Designing a minibinder for 8-oxo-dGTP diphosphatase

The target is 8-oxo-dGTP diphosphatase, an enzyme that hydrolyses an oxidised nucleotide before it can enter DNA.

Target sequence: MKRVHIVAGIIFNPEKKQIYITKRPDHAHKGGFWEFPGGKVEKNESAVDAIERELFEEIGIHDLRSEVFQHFDFDYSDKALSFDFFVVHSFIGTPFCKEGQQGRWVNVENLADYSFPEANIPVVKSVMKHFYFEK

Starting binder, a helical protein of 92 residues: MSFVRSMADAVRRVLASSPSPKEFVRALRELVEELERGAAAALSAKSASDGNTEELDRFYVALSSNKNRLKIRLLMLEDMTDEEFQRLVRRQ

Predicted structure:
């Protein structure tokens, strides 16, 4: 079973109070859920290069200062996934959604008010704990 | 959706009548489990249906989205010490 490697960005505004999230006009079962922007790591591409490429393509930001925040593997019966969530501390550009999705800055303490897919629940919890409750 | 409203009302009642952190977390867990059962039932009814499933799809999405939002809160509260929980309740 080949493991699909996915990267996603937890993107802070300069004040470090808000995170940029997107909502796809996806017609599958994910329609209406919010997510952290990102995508698949390509062949011969590092996770760091993938997050830089994906955020440029999807929301027009670049020159990221980021670090891996959380990594986990997730096995379904028919596929295996690997996730790297990066905290993006700074960037160049102004986020805007380039692929028809909806984009929004959300206060960290309000993340739980937005509907994320179940697979994202652990990282949403970790973000709120680390960047709101533990500070 | 009356199911979602009913569960929100139950949470409010627990907060008004049961200040202990353990009781609140237990009530919230029960609510999450009810939403999980409802979502599973909607999915099962969808599998069994030969017809248009649009209403079941909407119901499933509503239950799952509400469940996911509450589950984040539940898991955070389950990780709190009693002291942390009391600080949170005091600020409410």
């Amino acid at each position: 079973m080949k493991r699909v490697h996915i990267v996603a960005g937890i993107i802070f505004n300069p004040e470090k109070k808000q995170i940029y999230i997107t909502k796809r006009p996806d017609h599958a079962h994910k329609g209406g859920f919010w997510e952290f922007p990102g995508g698949k790591v390509e062949k011969n591409e590092s996770a760091v290069d993938a997050i830089e490429r994906e955020l440029f393509e999807e929301i027009g930001i670049h020159d990221l200062r980021s670090e891996v925040f959380q990594h986990f593997d997730f096995d379904y019966s028919d596929k295996a996934l690997s996730f790297d969530f990066f905290v993006v501390h700074s960037f160049i550009g102004t986020p805007f959604c380039k692929e028809g999705q909806q984009g929004r800055w959300v206060n960290v303490e309000n993340l739980a008010d937005y509907s994320f897919p179940e697979a994202n629940i652990p990282v949403v919890k970790s973000v709120m704990k680390h960047f709101y409750f533990e500070k | 959706m009356s199911f979602v409203r009913s569960m929100a009302d139950a949470v409010r009642r627990v907060l008004a009548s049961s200040p202990s952190p353990k009781e609140f977390v237990r009530a919230l867990r029960e609510l999450v489990e009810e939403l999980e059962r409802g979502a599973a039932a909607a999915l099962s009814a969808k599998s069994a249906s030969d017809g248009n499933t649009e209403e079941l799809d909407r119901f499933y999405v509503a239950l799952s989205s509400n469940k996911n939002r509450l589950k984040i809160r539940l898991l955070m509260l389950e990780d709190m010490t009693d002291e942390e929980f009391q600080r949170l309740v005091r600020r409410q």

The site lies mainly in the target's C-terminal loops and helices. It mixes nonpolar side chains (Ala112, Ile121, Val124, Met128, Phe133) with charged ones (Asp113, Glu118, Lys125, Lys129), and includes a separate loop bearing Phe33. The starting binder meets it mostly through helix 3.

All structures and outcomes here come from computer prediction, not experiment. Each mutant is built on, and compared with, the best design so far, called the incumbent. Substitutions always refer to the binder.

1. Problem: What do p.Ser65Leu and p.Arg69Ile do together in helix 3? Solution: The modelled interaction gets weaker, and the starting design stays. Leu65 rests against target Gly32, Phe33 and Ser115, where serine made little contact. Arg69 lay along target Asp113, Tyr114 and Ser115 and hydrogen-bonded to Ser115, whereas Ile69 touches only Ser115. Binder Arg73 also loses its hydrogen bond to the target backbone. These losses may outweigh the added packing, but the substitutions cannot be judged separately.

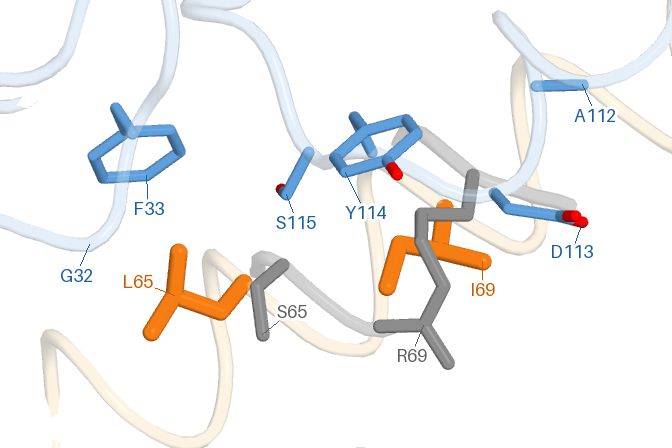
Close-up of p.Ser65Leu and p.Arg69Ile, with old side chains gray, new ones orange, and target residues including Phe33, Asp113 and Ser115 blue. Throughout, dashed lines are the polar contacts of just the one model drawn; the discussion ignores those that don't recur across predictions.

2. Problem: How does p.Arg73Tyr fare in helix 3? Solution: The modelled interface deteriorates, so the mutant is dropped. Arg73 forms a salt bridge with target Asp113 and a hydrogen bond to the backbone of Ala112. Tyrosine still leans on Ala112 and hydrogen-bonds to Asp113, but giving up the charge pairing and the backbone bond is probably costly here.

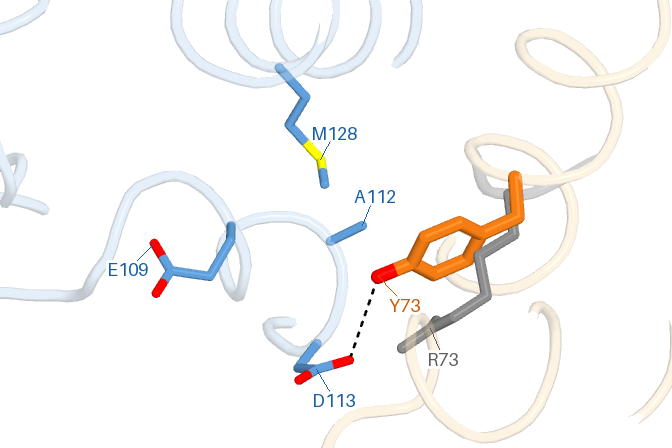
Position 73 with p.Arg73Tyr, near target Glu109, Ala112, Asp113 and Met128.

3. Problem: What happens when p.Arg69Ile is paired with p.Arg73Tyr? Solution: The modelled interaction gets stronger, and this mutant becomes the incumbent. Ile69 gives up arginine's hydrogen bond but covers target Asp113, Tyr114 and Ser115, while Tyr73 hydrogen-bonds to Asp113. Helix 1 joins in: binder Ala8 touches Asp113, and Arg12 makes a salt bridge to it and a hydrogen bond to target Asn110. Arg12 may replace the charge pairing that Arg73 supplied, which could explain why tyrosine now suits the position.

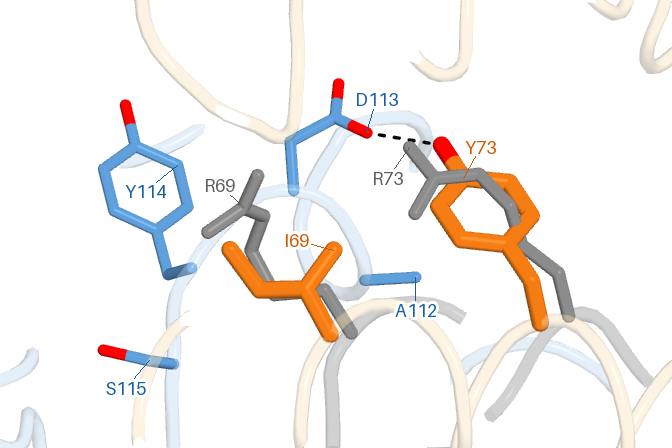
The substitutions p.Arg69Ile and p.Arg73Tyr beside target Ala112 to Ser115.

4. Problem: What follows from p.Asp79Glu, in the loop after helix 3? Solution: The modelled interface deteriorates sharply, and the incumbent stands. Glutamate is one methylene longer and keeps aspartate's salt bridge with target Lys125. The backbone of binder Leu75 loses a hydrogen bond to that lysine, but the contacts do not account for so large a drop.

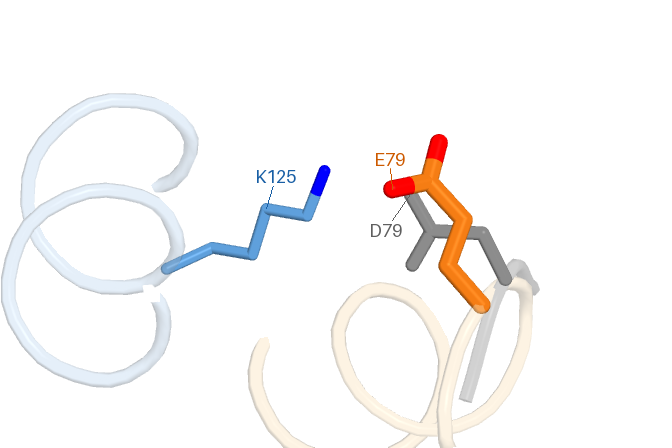
Binder p.Asp79Glu with target Lys125.

5. Problem: What is the effect of p.Leu75Ile in helix 3 with p.Arg87Gly in helix 4? Solution: The modelled interaction gets much weaker, and neither is kept. Leu75 had nestled against target Ile121 and Lys125, and Arg87 had hydrogen-bonded to the backbone of target Tyr132 and Phe133. The mutant cannot be placed reliably on the target. Glycine removes arginine's bonding groups and isoleucine branches closer to the backbone, so either could be responsible.

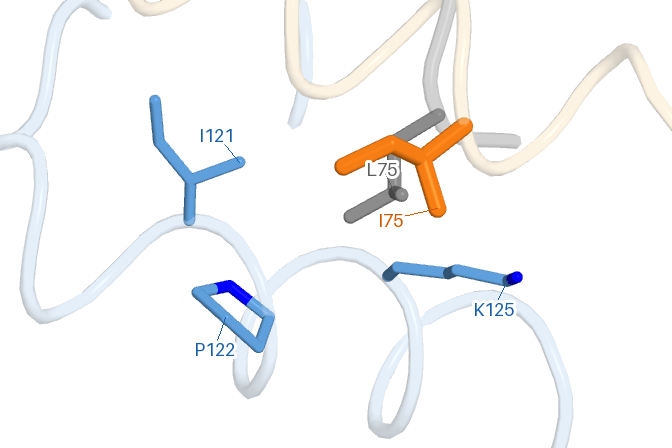
The p.Leu75Ile mutant laid onto the earlier pose, with target Ile121, Pro122 and Lys125.

6. Problem: How do p.Met76Phe in helix 3 and p.Arg91His near the C-terminus perform? Solution: The incumbent stays, because the modelled interface deteriorates greatly. Met76 had fitted against target Ala112, Lys125 and Met128, while Arg91 had bonded to the Glu109 backbone and paired with Asp113. The mutant's position is uncertain. A rigid ring may crowd the methionine's space, or the shorter, mostly neutral histidine may fail to replace arginine.

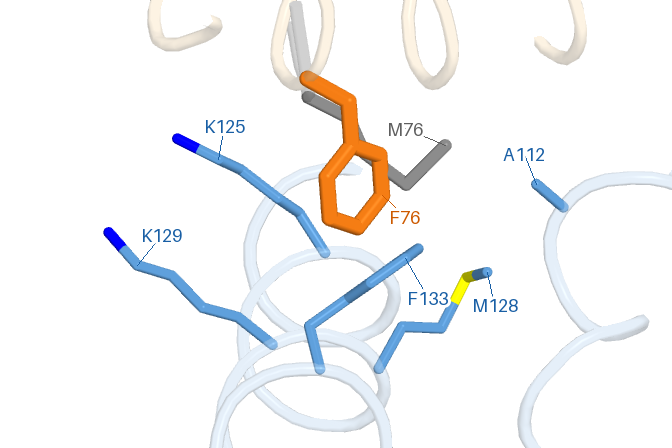
View of p.Met76Phe among target Ala112, Lys125, Met128, Lys129 and Phe133.

7. Problem: What do p.Ile72Thr and p.Met76Leu bring to helix 3? Solution: The modelled interface improves, and both enter the incumbent. Thr72 retains target Ala112 and Val124 but lets go of Ile121 and Lys125. Leu76 retains Lys125 and Met128 but leaves Ala112. Elsewhere, binder Lys67 pairs with target Glu118, and Asp79 gains a salt bridge to Lys129. The more compact side chains may let the helix settle differently, though neither can take the credit alone.

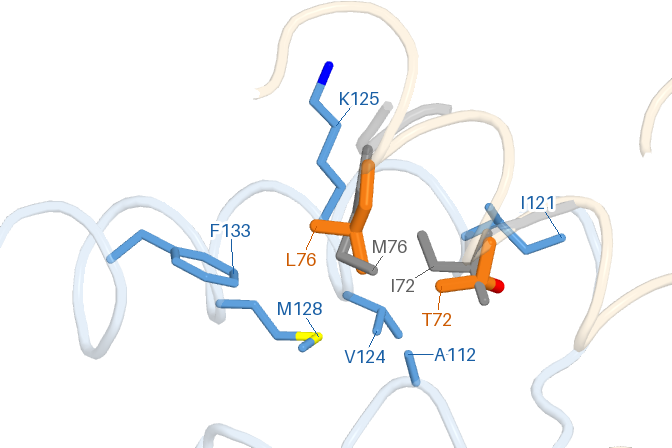
Both p.Ile72Thr and p.Met76Leu, facing target residues including Ala112, Val124, Lys125 and Met128.

8. Problem: Does p.Val32Ile in helix 2 make a difference? Solution: The modelled interaction gets stronger, and the substitution is carried forward. Neither side chain makes lasting contact with the target. Yet binder Ser65 and Asn68 now touch target Phe33 and Thr72 reaches Ile121, while the Ser64–Phe33 and Lys67–Glu118 contacts lapse. The extra methylene may adjust packing within the binder and so reposition helix 3.

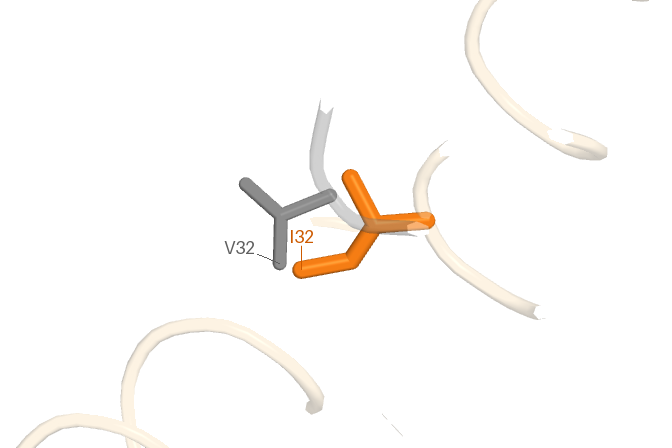
Binder p.Val32Ile, with no target residue close enough to draw.

9. Problem: What comes of p.Ser2Pro at the N-terminus with p.Ala62Gly in helix 3? Solution: The modelled interaction is essentially unchanged, so the incumbent remains. Neither position steadily touches the target, before or after. Proline restricts a backbone and glycine loosens it, but the pair seems to matter little here.

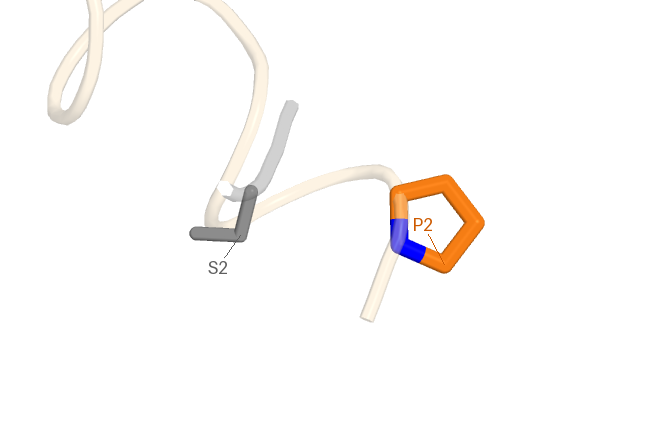
The site of p.Ser2Pro, with the old binder laid onto the new pose and no target residue near enough to show.

10. Problem: How does the design respond to p.Ala8Leu in helix 1 and p.Ile69Gln in helix 3? Solution: The modelled interface deteriorates severely, and both are discarded. Gln69 touches target Asp113 and hydrogen-bonds to its backbone, but abandons isoleucine's packing on Tyr114 and Ser115. Leu8 only grazes Asp113, where alanine sat against it, and binder Arg12 loses its bond to target Asn110. Lost coverage at 69 or a displaced helix 1 could each contribute.

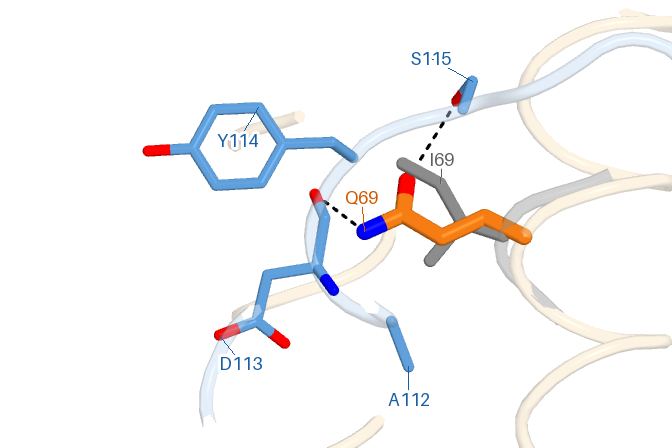
Detail of p.Ile69Gln next to target Ala112 to Ser115.

11. Problem: What results from combining p.Ser65Leu with p.Asp79Glu? Solution: The modelled interface holds about level, and the incumbent is retained. Leu65 swaps serine's side-chain hydrogen bonding at target Gly32 and Ser115 for packing on Gly32 and Phe33, with a backbone bond to Ser115. Glu79 loses the salt bridges to target Lys125 and Lys129. Binder Leu76 gains target Phe133 while Ile69 leaves Tyr114, so gains and losses may cancel.

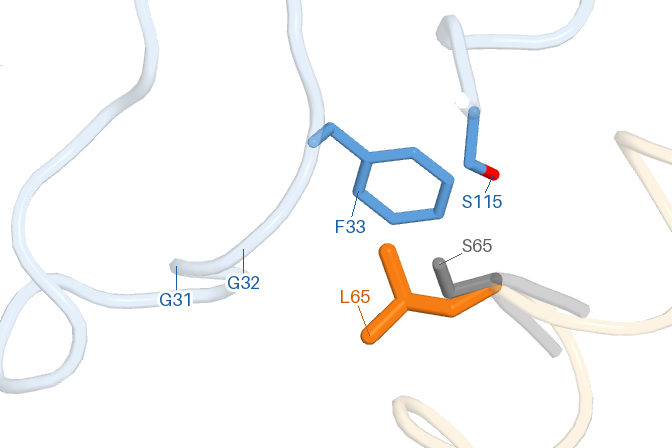
Position 65 with p.Ser65Leu, beside target Gly31, Gly32, Phe33 and Ser115.

12. Problem: What does p.Leu15Val do in helix 1? Solution: This mutant's modelled interaction is weaker, and Leu15 stays. Neither residue has a stable target contact, but binder Ser65 loses its contacts with target Phe33 and Ser115, and Leu75 its backbone bond to Lys125. Valine is smaller and less suited to helices, so it may support the binding face less well.

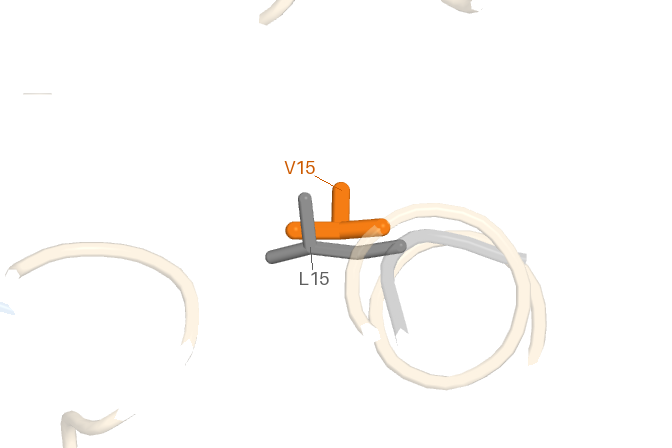
Binder p.Leu15Val, with no target residue within drawing range.

13. Problem: How does p.Ser65Leu behave alone? Solution: The modelled interaction is about as strong as before, and serine is kept. Leucine again lies against target Gly32 and Phe33, with its backbone bonded to Ser115. Binder Leu76 picks up target Lys129 and Phe133, while Ile69 loses Tyr114. At this loop, nonpolar contact appears to be a fair exchange for serine's hydroxyl.

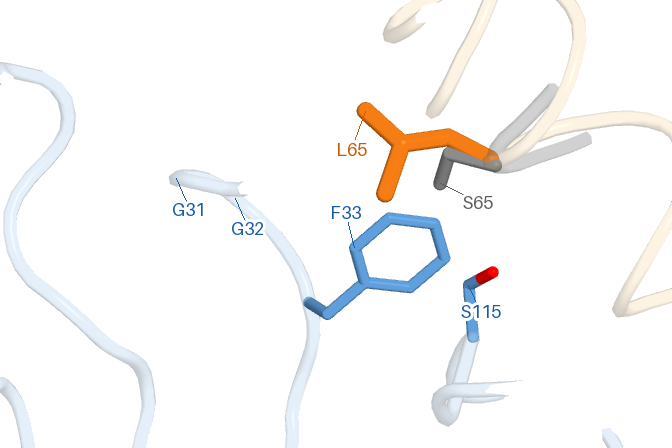
The single substitution p.Ser65Leu near target Gly31, Gly32, Phe33 and Ser115.

14. Problem: What happens with the loop substitutions p.Asp79Tyr and p.Arg91Glu? Solution: A much weaker modelled interaction leaves the incumbent in place. No dependable arrangement of the complex emerges. Tyrosine cannot reproduce the salt bridges from Asp79 to target Lys125 and Lys129, and Glu91 brings a negative charge where arginine met target Glu109 and Asp113. Repulsion is plausible, but the two effects are not separated.

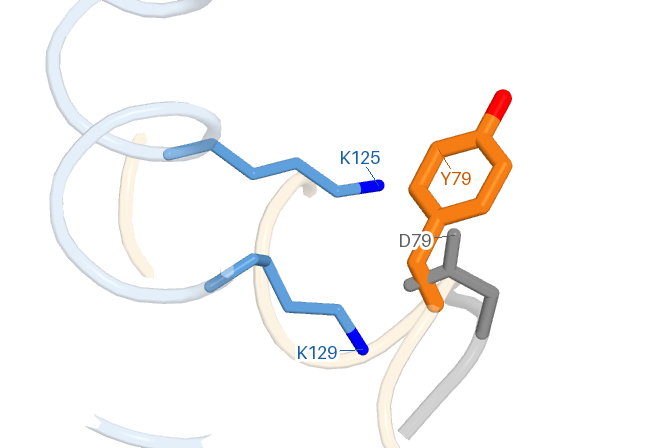
The p.Asp79Tyr mutant laid onto the earlier pose, with target Lys125 and Lys129.

15. Problem: How does p.Asp79Glu alone fare on the present incumbent? Solution: The modelled interface is about the same, and aspartate remains. Glu79 loses both lysine salt bridges and just brushes target Lys129. Binder Leu75 loses its backbone bond to Lys125, as in mutant 4, yet without the steep penalty. The effect seems to depend on the surrounding design, in a way the contacts do not explain.

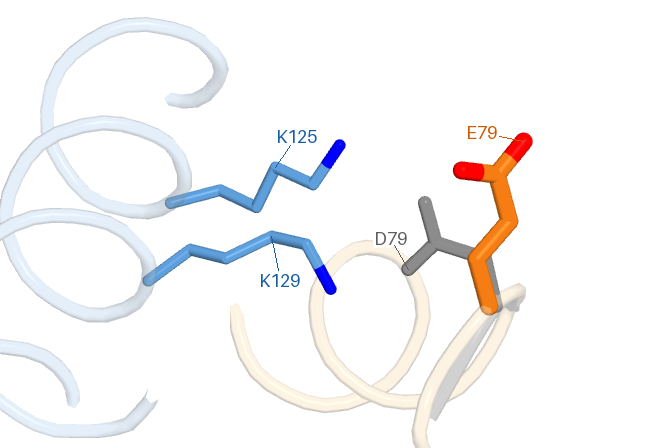
Binder p.Asp79Glu with target Lys125 and Lys129.

16. Problem: What do p.Val61Tyr in helix 3 and p.Arg87Lys in helix 4 change? Solution: The modelled interaction stays roughly even, and neither is adopted. Val61 hardly reached target Phe33, whereas tyrosine extends to Lys30 and Gly31. Lys87 still lies on target Tyr132 and Phe133, and bonds to the backbone of Tyr132 and Lys135 instead of Tyr132 and Phe133. Another long, positive side chain can apparently do arginine's job.

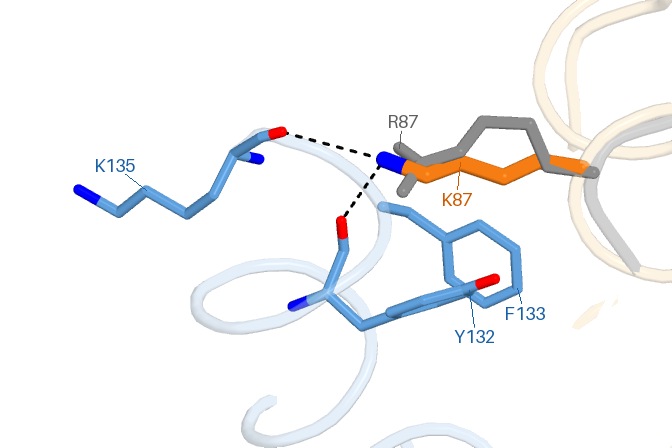
Close-up of p.Arg87Lys with target Tyr132, Phe133 and Lys135.

17. Problem: What is the result of p.Val61Pro with p.Glu78Phe, both in helix 3? Solution: The modelled interface deteriorates drastically, so the incumbent holds. The original residues only skimmed target Phe33 and Lys125 respectively, yet the mutant has no trustworthy placement. Proline lacks the amide hydrogen a helix needs and may distort the main binding helix, though phenylalanine could also contribute.

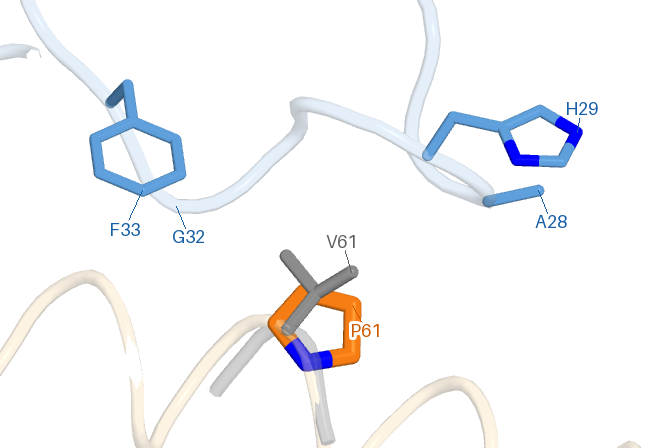
The p.Val61Pro mutant laid onto the earlier pose, near target Ala28, His29, Gly32 and Phe33.

18. Problem: How do p.Ser65Ala in helix 3 and p.Glu84Gln in helix 4 fare? Solution: There is no appreciable change in the modelled interaction, and the incumbent stays. Ala65 keeps target Phe33 but loses the hydrogen bonds to Gly32 and Ser115. Gln84 still touches target Phe133 and turns a salt bridge with Lys129 into a hydrogen bond. Neither the hydroxyl nor the charge appears essential.

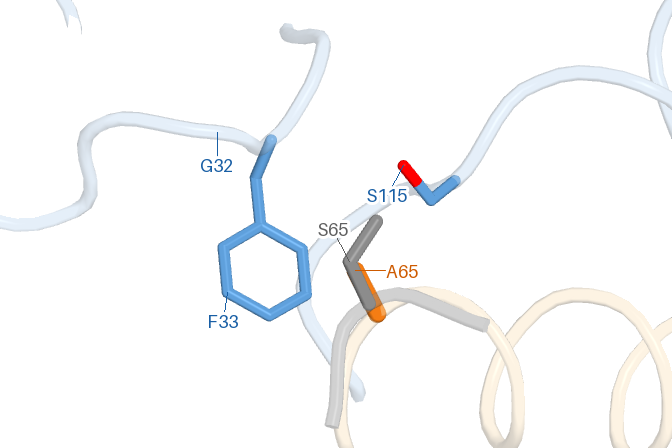
View of p.Ser65Ala beside target Gly32, Phe33 and Ser115.

The best design overall is mutant 8, carrying p.Val32Ile, p.Arg69Ile, p.Ile72Thr, p.Arg73Tyr and p.Met76Leu. Its modelled interaction is far stronger than the starting design's, and its interface is predicted with confidence.

Final sequence: MSFVRSMADAVRRVLASSPSPKEFVRALRELIEELERGAAAALSAKSASDGNTEELDRFYVALSSNKNILKTYLLLLEDMTDEEFQRLVRRQ

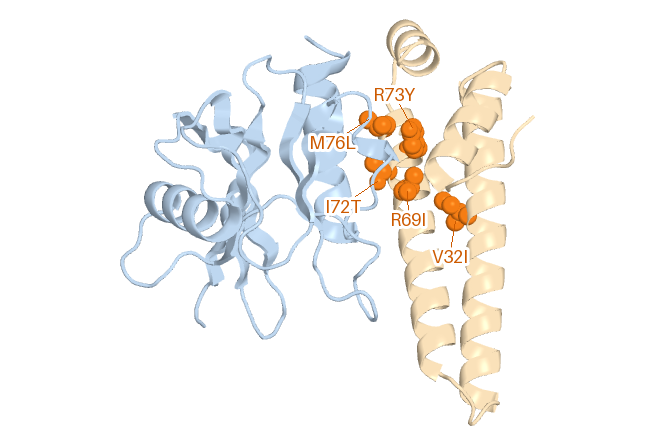
The whole final complex, with the target pale blue, the binder pale orange, and side chains that differ from the start as orange spheres.

What does this target want from a binder? The predictions favor a helix with moderately sized, uncharged side chains along its centre: binder Ile69 over target Asp113 to Ser115, Thr72 against Ala112, Ile121 and Val124, and Leu75 and Leu76 flanking Lys125. Binder Asn68 adds a hydrogen bond to the target's Phe116 backbone. Tyr73 is favored together with Ile69, but not when introduced alone.

Around this centre, the favored design offers complementary charge. Binder Arg12 and Arg91 meet target Asp113, and a long, positive side chain at 87 reaches the backbone around Tyr132. Binder Asp79 and Glu84 face the target's lysines, although their salt bridges can be lost without predicted cost. Binder Met80 and Leu88 cover target Phe133, and position 65 accepts serine, alanine or leucine. Behind the interface, the predictions prefer isoleucine at binder position 32 and leucine at 15 to valine at either.

The predictions argue against proline within helix 3, glycine at 87, glutamine at 69, histidine or glutamate at 91, and aromatic rings at 76 or 79. Each was tried only alongside another substitution, so these are cautions rather than isolated effects.